Designing a minibinder against an HNH endonuclease

A tryptophan in a loop marks the site considered here on an HNH endonuclease from Hyphomicrobiales. It shares this surface with other aromatic rings and several positively charged arginines and lysines. All structures and binding outcomes below are computed, and none comes from an experiment.

The target sequence is: MTSGNRLKKLRKQAAQRQGGYCFYCRYPMWDSRPEEFIGRYGISSGLAQRFQCTAEHVQARCDGGKDVAPNIVAACRFCNSTRHKAKHAADAQTYVSFVRSRLAKGKWHPPQLRASFSERKNASDRSSRAR

The starting minibinder, 94 residues long, is: MSLRERLRALGLSPRRARALLASALADEYIDLYADDFEEAGLSEEEVEELRRRVVEAADEKIERWGEDDVAEVFFQVAENLVLAEIYSRYRELQ

Here is the predicted structure of the unmutated complex.
Amino acid sequence: MTSGNRLKKLRKQAAQRQGGYCFYCRYPMWDSRPEEFIGRYGISSGLAQRFQCTAEHVQARCDGGKDVAPNIVAACRFCNSTRHKAKHAADAQTYVSFVRSRLAKGKWHPPQLRASFSERKNASDRSSRAR
Amino acid sequence: MSLRERLRALGLSPRRARALLASALADEYIDLYADDFEEAGLSEEEVEELRRRVVEAADEKIERWGEDDVAEVFFQVAENLVLAEIYSRYRELQ
């Protein structure tokens, strides 16, 4: 198995273990079908790009992190990119705490996305009955 | 009439108009996070440096993407840089 195929497999396995939700923000992610994700949640294509599923190294490669299952989680593109733009990327647990604190303040993702992801689940249940 | 055509009629090049918009959006965005910067312990000088970084990064990104959706591209860049800086300070306080 090539290293690119191995990382993709690890990412997909991590996403499956996580129920399709981001390791950090716990919002839904998409892998290969952004149009399906956009339609399901009623968000713009620009906002949907935030939620592309990525392979996240818990320990960064530059710190010795390896492409192995214990070190790979699935994170949305926004959480992944923001962590790695920080001057001193901290360990994953510290970052989880930070992301959740910002989410509680409504200052991590646009606040309307909270309703979009929650309301769509409830509306889907009601819509399936009305179909 | 397109925005490009309107700007040309006013004698503004697309590059100059882009820079003015990026600067104005950076000011508004920095004001939005003023309380977070104070809580994170950024000095006025550090906030101004962050503002300059935001404008520079946004201007570079918008140039590569052309003229489409300047505000959306700016907010994506600004949001990442601002939150990363706040996170860096949160980590230092731990």

The binder meets the target through helices 2 and 4. Each design adds a mutation to the reference, meaning the best design so far.

In helix 2, binder Asp36 forms salt bridges with target Arg102 and Lys107. Can you tell whether Asp36 to Asn improves affinity? No, predicted affinity drops. The binder can no longer be placed reliably. Asparagine has a similar shape but no charge, which suggests that the attraction to this basic patch matters.

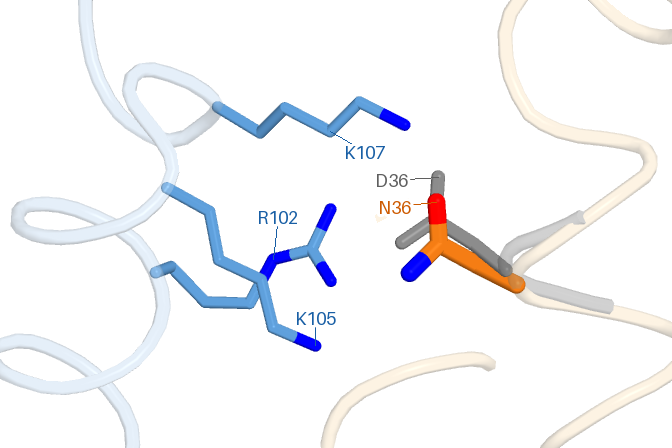
Asp36 to Asn is laid onto the earlier pose, with the old side chain gray, the new one orange, and target Arg102, Lys105 and Lys107 blue. Dashes in these pictures mark polar contacts in a single prediction; the description keeps to bonds found in a majority of the models.

In helix 4, binder Asn80 rests against target Phe78 and Lys85 and hydrogen-bonds to Thr82. What is the net effect of Asn80 to Phe? A net loss in predicted binding. No dependable arrangement emerges, perhaps because the ring is too bulky here.

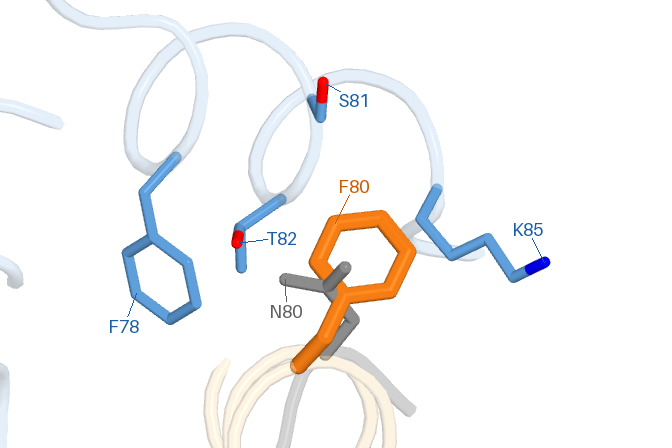
Asn80 to Phe is shown with target Phe78, Ser81, Thr82 and Lys85.

Would you keep Asn80 to Gly, which removes that same side chain altogether? Either way, since modelled binding hardly shifts, and the reference stays. Glycine only grazes target Thr82 and Lys85, so the asparagine's contacts seem dispensable.

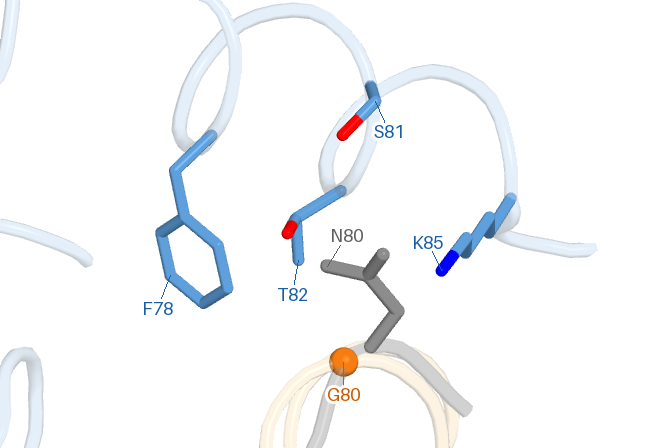
Asn80 to Gly is shown with target Phe78, Ser81, Thr82 and Lys85.

Binder Glu72, in helix 4, just brushes target Gly46. Does Glu72 to Asn improve affinity? No, predicted affinity is steady. Asparagine finds no lasting partner, and there was probably little to lose.

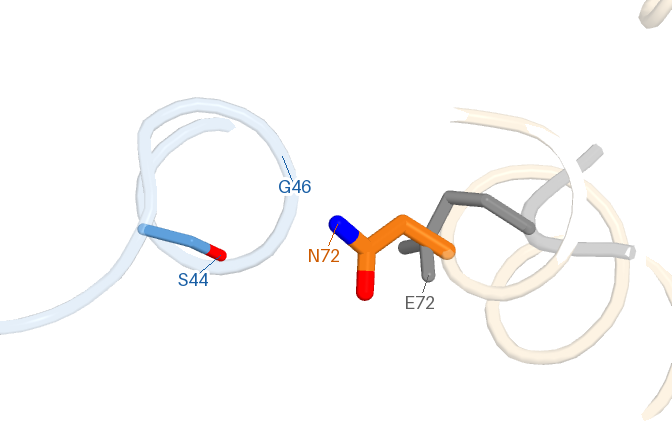
Glu72 to Asn appears beside target Ser44 and Gly46.

Return to binder Asp36, paired with target Arg102 and Lys107. What does Asp36 to Glu do to binding? The prediction is a net loss. The binder's placement becomes uncertain even though the charge is preserved. Together with the asparagine result, this suggests a need for both negative charge and aspartate's short reach.

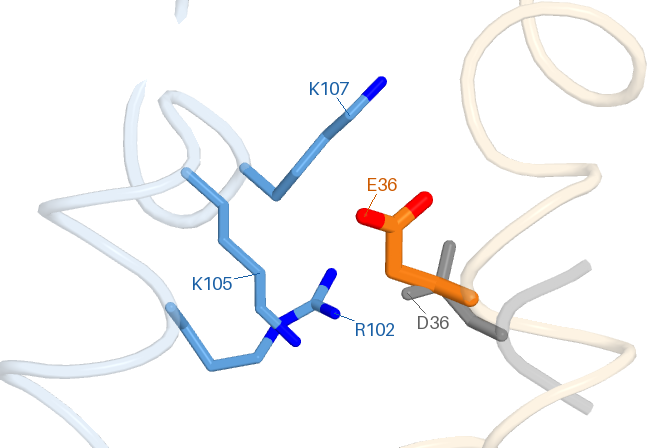
Asp36 to Glu appears with target Arg102, Lys105 and Lys107.

Binder Leu83, in helix 4, lies against target Phe78 and Trp108. Would you keep Leu83 to Glu or drop it? Keep it, because predicted binding improves greatly, and this design becomes the reference. Glutamate still touches both rings, and adds a salt bridge to target Arg102 and a hydrogen bond to the Trp108 backbone. Its carbon stem apparently does leucine's job while its charged tip satisfies polar groups that leucine cannot. Other contacts shift too: binder Asp36 gains a salt bridge to target Lys105, while binder Asn80 lets go of target Thr82 and Lys85.

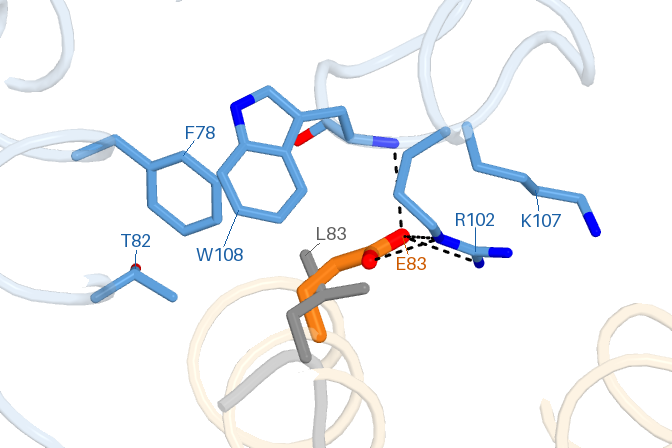
Leu83 to Glu is shown among target Phe78, Arg102 and Trp108.

Further along helix 4, binder Tyr87 nestles among target Thr82, Arg83, Ala86, Ala90, Tyr95 and Phe98, hydrogen-bonding to the backbones of Arg83 and Ala90. Does Tyr87 to Phe raise affinity? No, computed affinity holds level. Those hydrogen bonds vanish, but the ring still meets target Ala86, Ala90, Tyr95 and Phe98. The hydroxyl seems optional, though new hydrogen bonds from binder Asn80 may compensate.

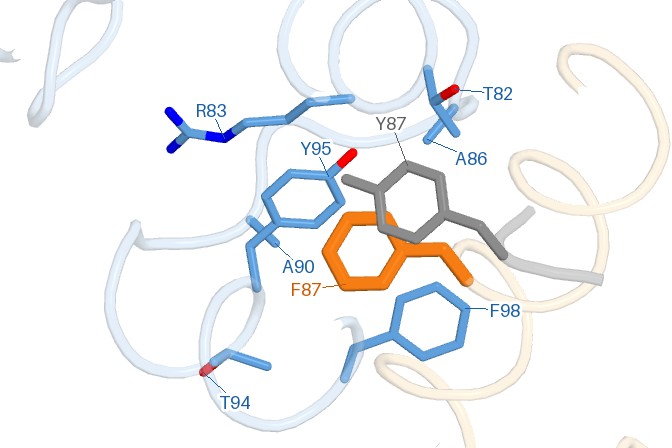
Tyr87 to Phe is shown among target Arg83, Ala86, Ala90, Tyr95 and Phe98.

Near the end of helix 4, binder Arg91 touches target Ala86 and Ala90 and hydrogen-bonds to the His88 backbone. What is the net effect of Arg91 to Pro? A large loss in predicted binding. The complex has no trustworthy geometry. Proline lacks the backbone hydrogen that helices rely on, so it may distort this end of the binding helix.

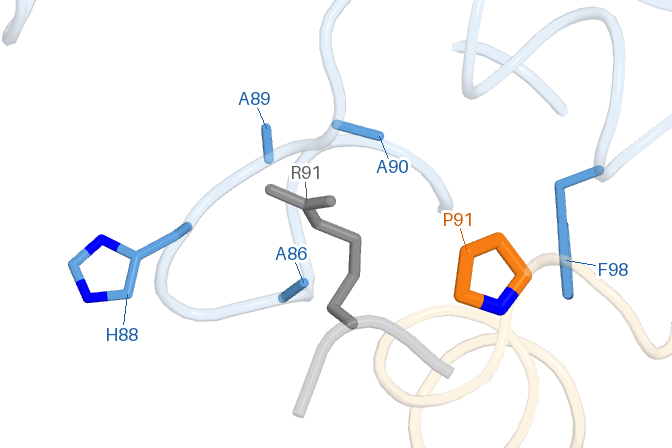
Arg91 to Pro is laid onto the earlier pose beside target Ala86, His88 and Ala90.

Binder Glu79, in helix 4, forms a salt bridge with target Arg50 and leans on His109 and Pro110. Would you keep Glu79 to Ser? Keep it, as modelled binding improves, and the reference now carries both Ser79 and Glu83. Serine hydrogen-bonds to target Arg50 and still touches Pro110. A short polar group may fit here with less loss of flexibility, and an exposed salt bridge is often worth little because water competes for both charges.

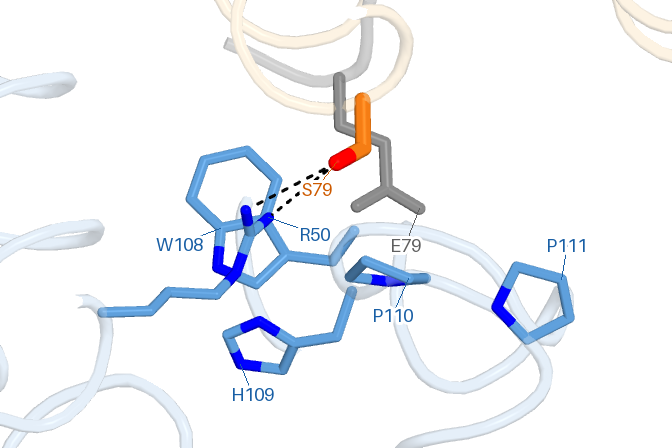
Glu79 to Ser appears with target Arg50, His109 and Pro110.

Binder Gln76, in helix 4, touches target Leu47 and hydrogen-bonds to its backbone. Does Gln76 to Asn improve affinity? No, it is predicted to stay about the same. The shorter amide still touches target Leu47 but bonds to Arg50 instead, plausibly an even trade.

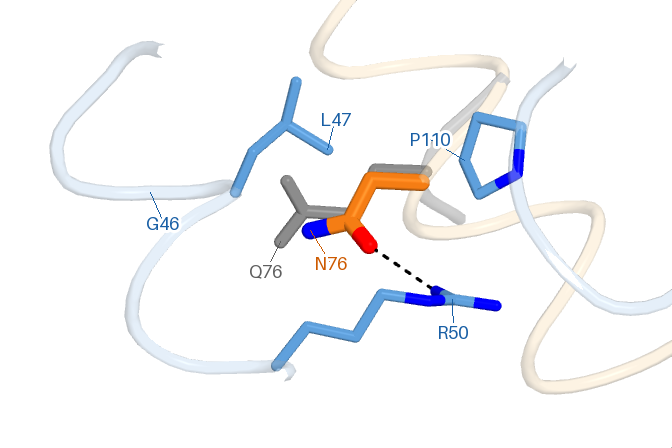
Gln76 to Asn appears with target Gly46, Leu47, Arg50 and Pro110.

In this reference, binder Asn80 hydrogen-bonds to target Arg50 and rests on Phe78. What does Asn80 to Glu do overall? It has no net effect on predicted binding. Glutamate keeps the ring contact and loses the hydrogen bond, again suggesting that the asparagine's polar contacts count for little.

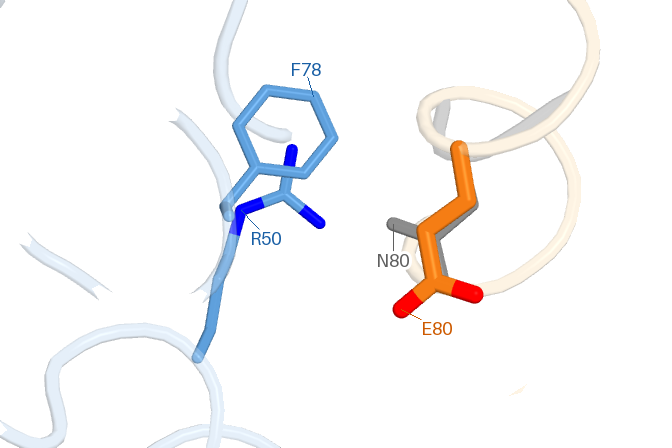
Asn80 to Glu is shown beside target Arg50 and Phe78.

Binder Arg91 still meets target Ala86, Ala90 and the His88 backbone. Would you keep Arg91 to Leu or drop it? Either would do, as expected binding is unchanged. Leucine retains only the contact with target Ala90. The damage from proline therefore probably reflects its backbone more than the missing arginine.

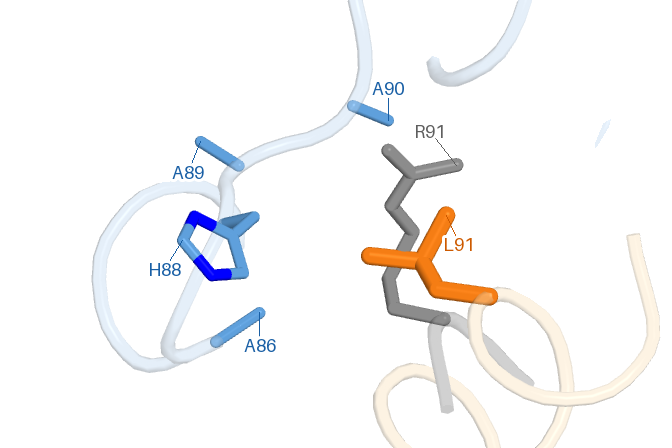
Arg91 to Leu is shown with target Ala86, His88, Ala89 and Ala90.

Binder Glu83 pairs with target Arg102, lies against Trp108 and hydrogen-bonds to that tryptophan's backbone. Does Glu83 to Asp improve affinity? No, computed affinity falls. Aspartate keeps the salt bridge and the packing but loses the backbone bond. Charge alone seems insufficient, and glutamate's extra carbon probably lets it reach both partners at once.

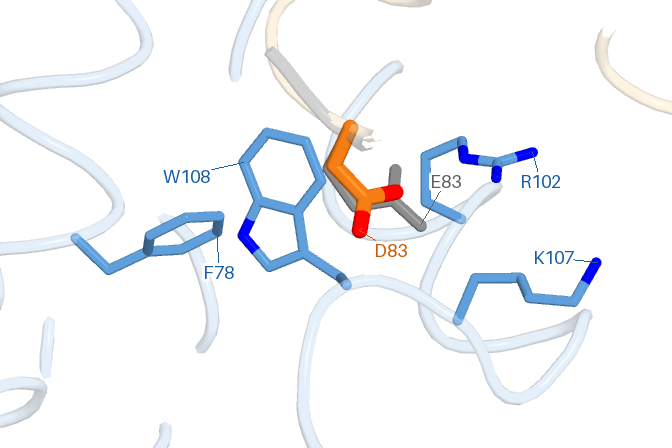
Glu83 to Asp appears among target Phe78, Arg102, Lys107 and Trp108.

Binder Ala84, in helix 4, now only skims target Thr82 and Lys85. What is the net result of Ala84 to Thr? No real change in predicted binding. Threonine settles against target Lys85, but contact with a flexible lysine may add little.

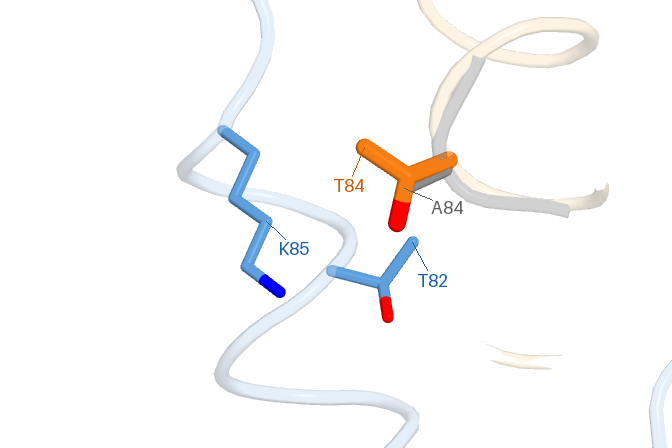
Ala84 to Thr appears beside target Thr82 and Lys85.

Back in helix 2, binder Tyr33 rests against target Lys107. Would you keep Tyr33 to Arg? Drop it, because predicted binding suffers badly. Arginine brings a positive charge close to target Arg102 and Lys107, making repulsion the likely cause. The binder also loses the links from its Leu32 backbone to target Lys107, its Asp36 to target Lys105, and its Ser79 to target Arg50.

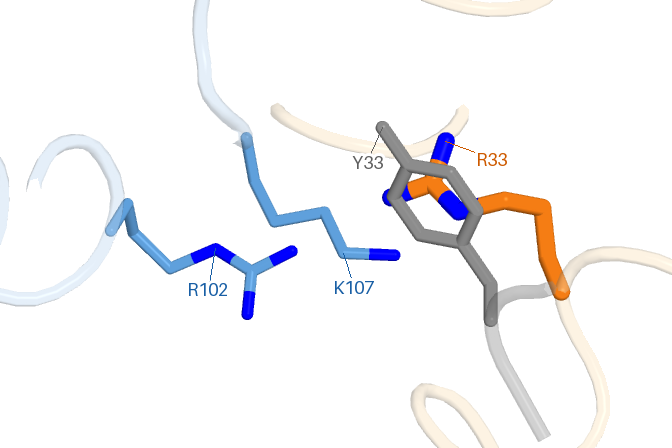
Tyr33 to Arg is shown with target Arg102 and Lys107.

Next door, binder Leu32 hydrogen-bonds through its backbone to target Lys107. Does Leu32 to Met increase affinity? No, modelled affinity is steady. The bond persists, presumably because methionine supplies the same backbone group.

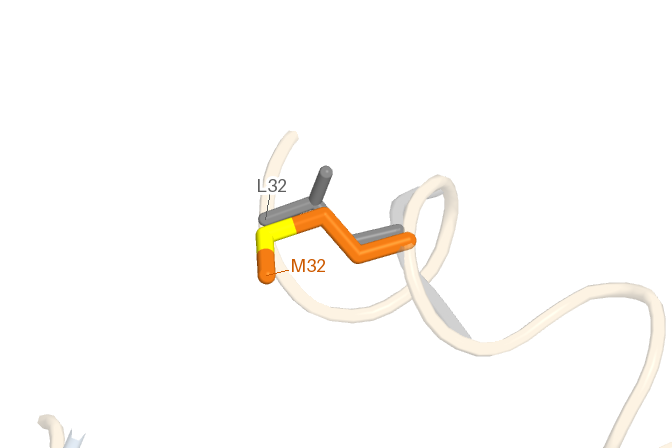
Leu32 to Met is shown with no target residue near enough to draw.

Binder Glu72 now hydrogen-bonds to target Ser44 and touches Leu47. What is the overall effect of Glu72 to Thr? Essentially none on predicted binding. Threonine makes only glancing contact with target Ser44, Leu47 and Gln112, while binder Trp65 and Gln76 pick up target Gly46. As with asparagine, the position looks peripheral.

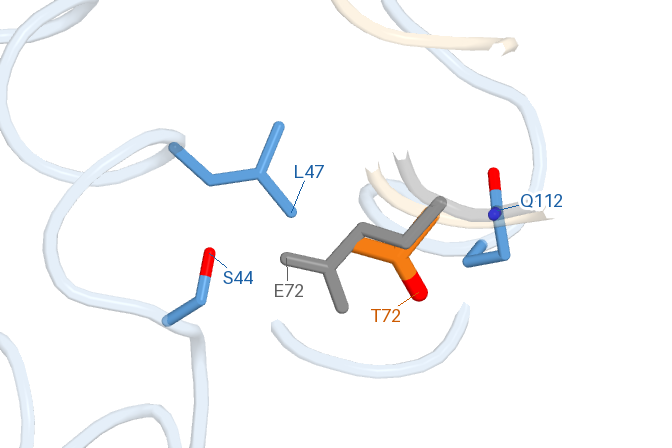
Glu72 to Thr appears with target Ser44, Leu47 and Gln112.

Binder Gln76 still touches target Leu47 and bonds to its backbone. Would you keep Gln76 to Leu? Either way, since computed binding barely moves. Leucine gives up the hydrogen bond and lies against target Leu47 and Arg50, so polar and nonpolar contacts seem to serve about equally here.

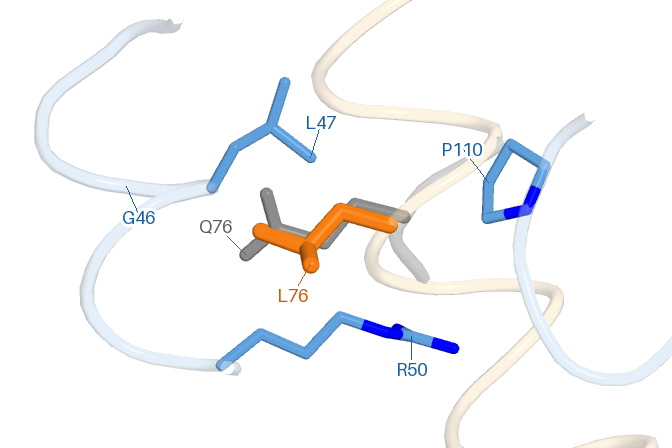
Gln76 to Leu appears with target Gly46, Leu47, Arg50 and Pro110.

The best design overall carries Leu83 to Glu and Glu79 to Ser, and is predicted to bind far better than the start, with a confidently modelled interface. Its sequence is: MSLRERLRALGLSPRRARALLASALADEYIDLYADDFEEAGLSEEEVEELRRRVVEAADEKIERWGEDDVAEVFFQVASNLVEAEIYSRYRELQ

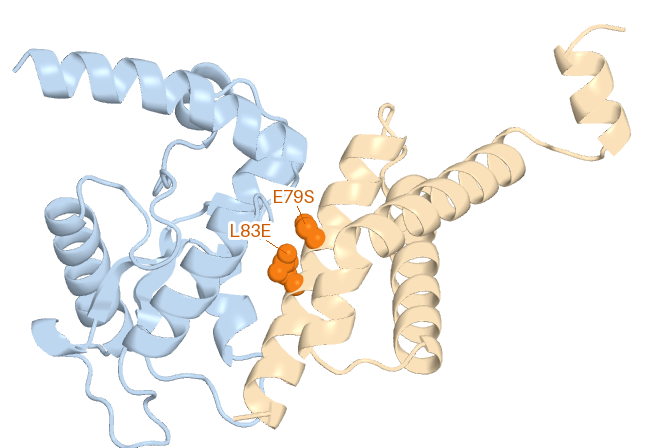
The final complex shows the target in pale blue and the binder in pale orange, with binder Ser79 and Glu83 as orange spheres.

What, then, does this target want? The predictions favor acidic side chains of particular lengths facing its basic patch. At binder position 83, glutamate reaches both target Arg102 and the Trp108 backbone. At position 36, aspartate engages target Arg102, Lys105 and Lys107. At position 79, a small polar serine is preferred to glutamate beside target Arg50 and Pro110. At position 87, either tyrosine or phenylalanine can cover target Tyr95 and Phe98.

Binder positions 32, 72, 76 and 84 tolerate the mutations tried, without predicted gain. The predictions argue against positive charge at 33, a bulky ring at 80, proline at 91, shortening the acid at 83, and neutralizing or lengthening the acid at 36.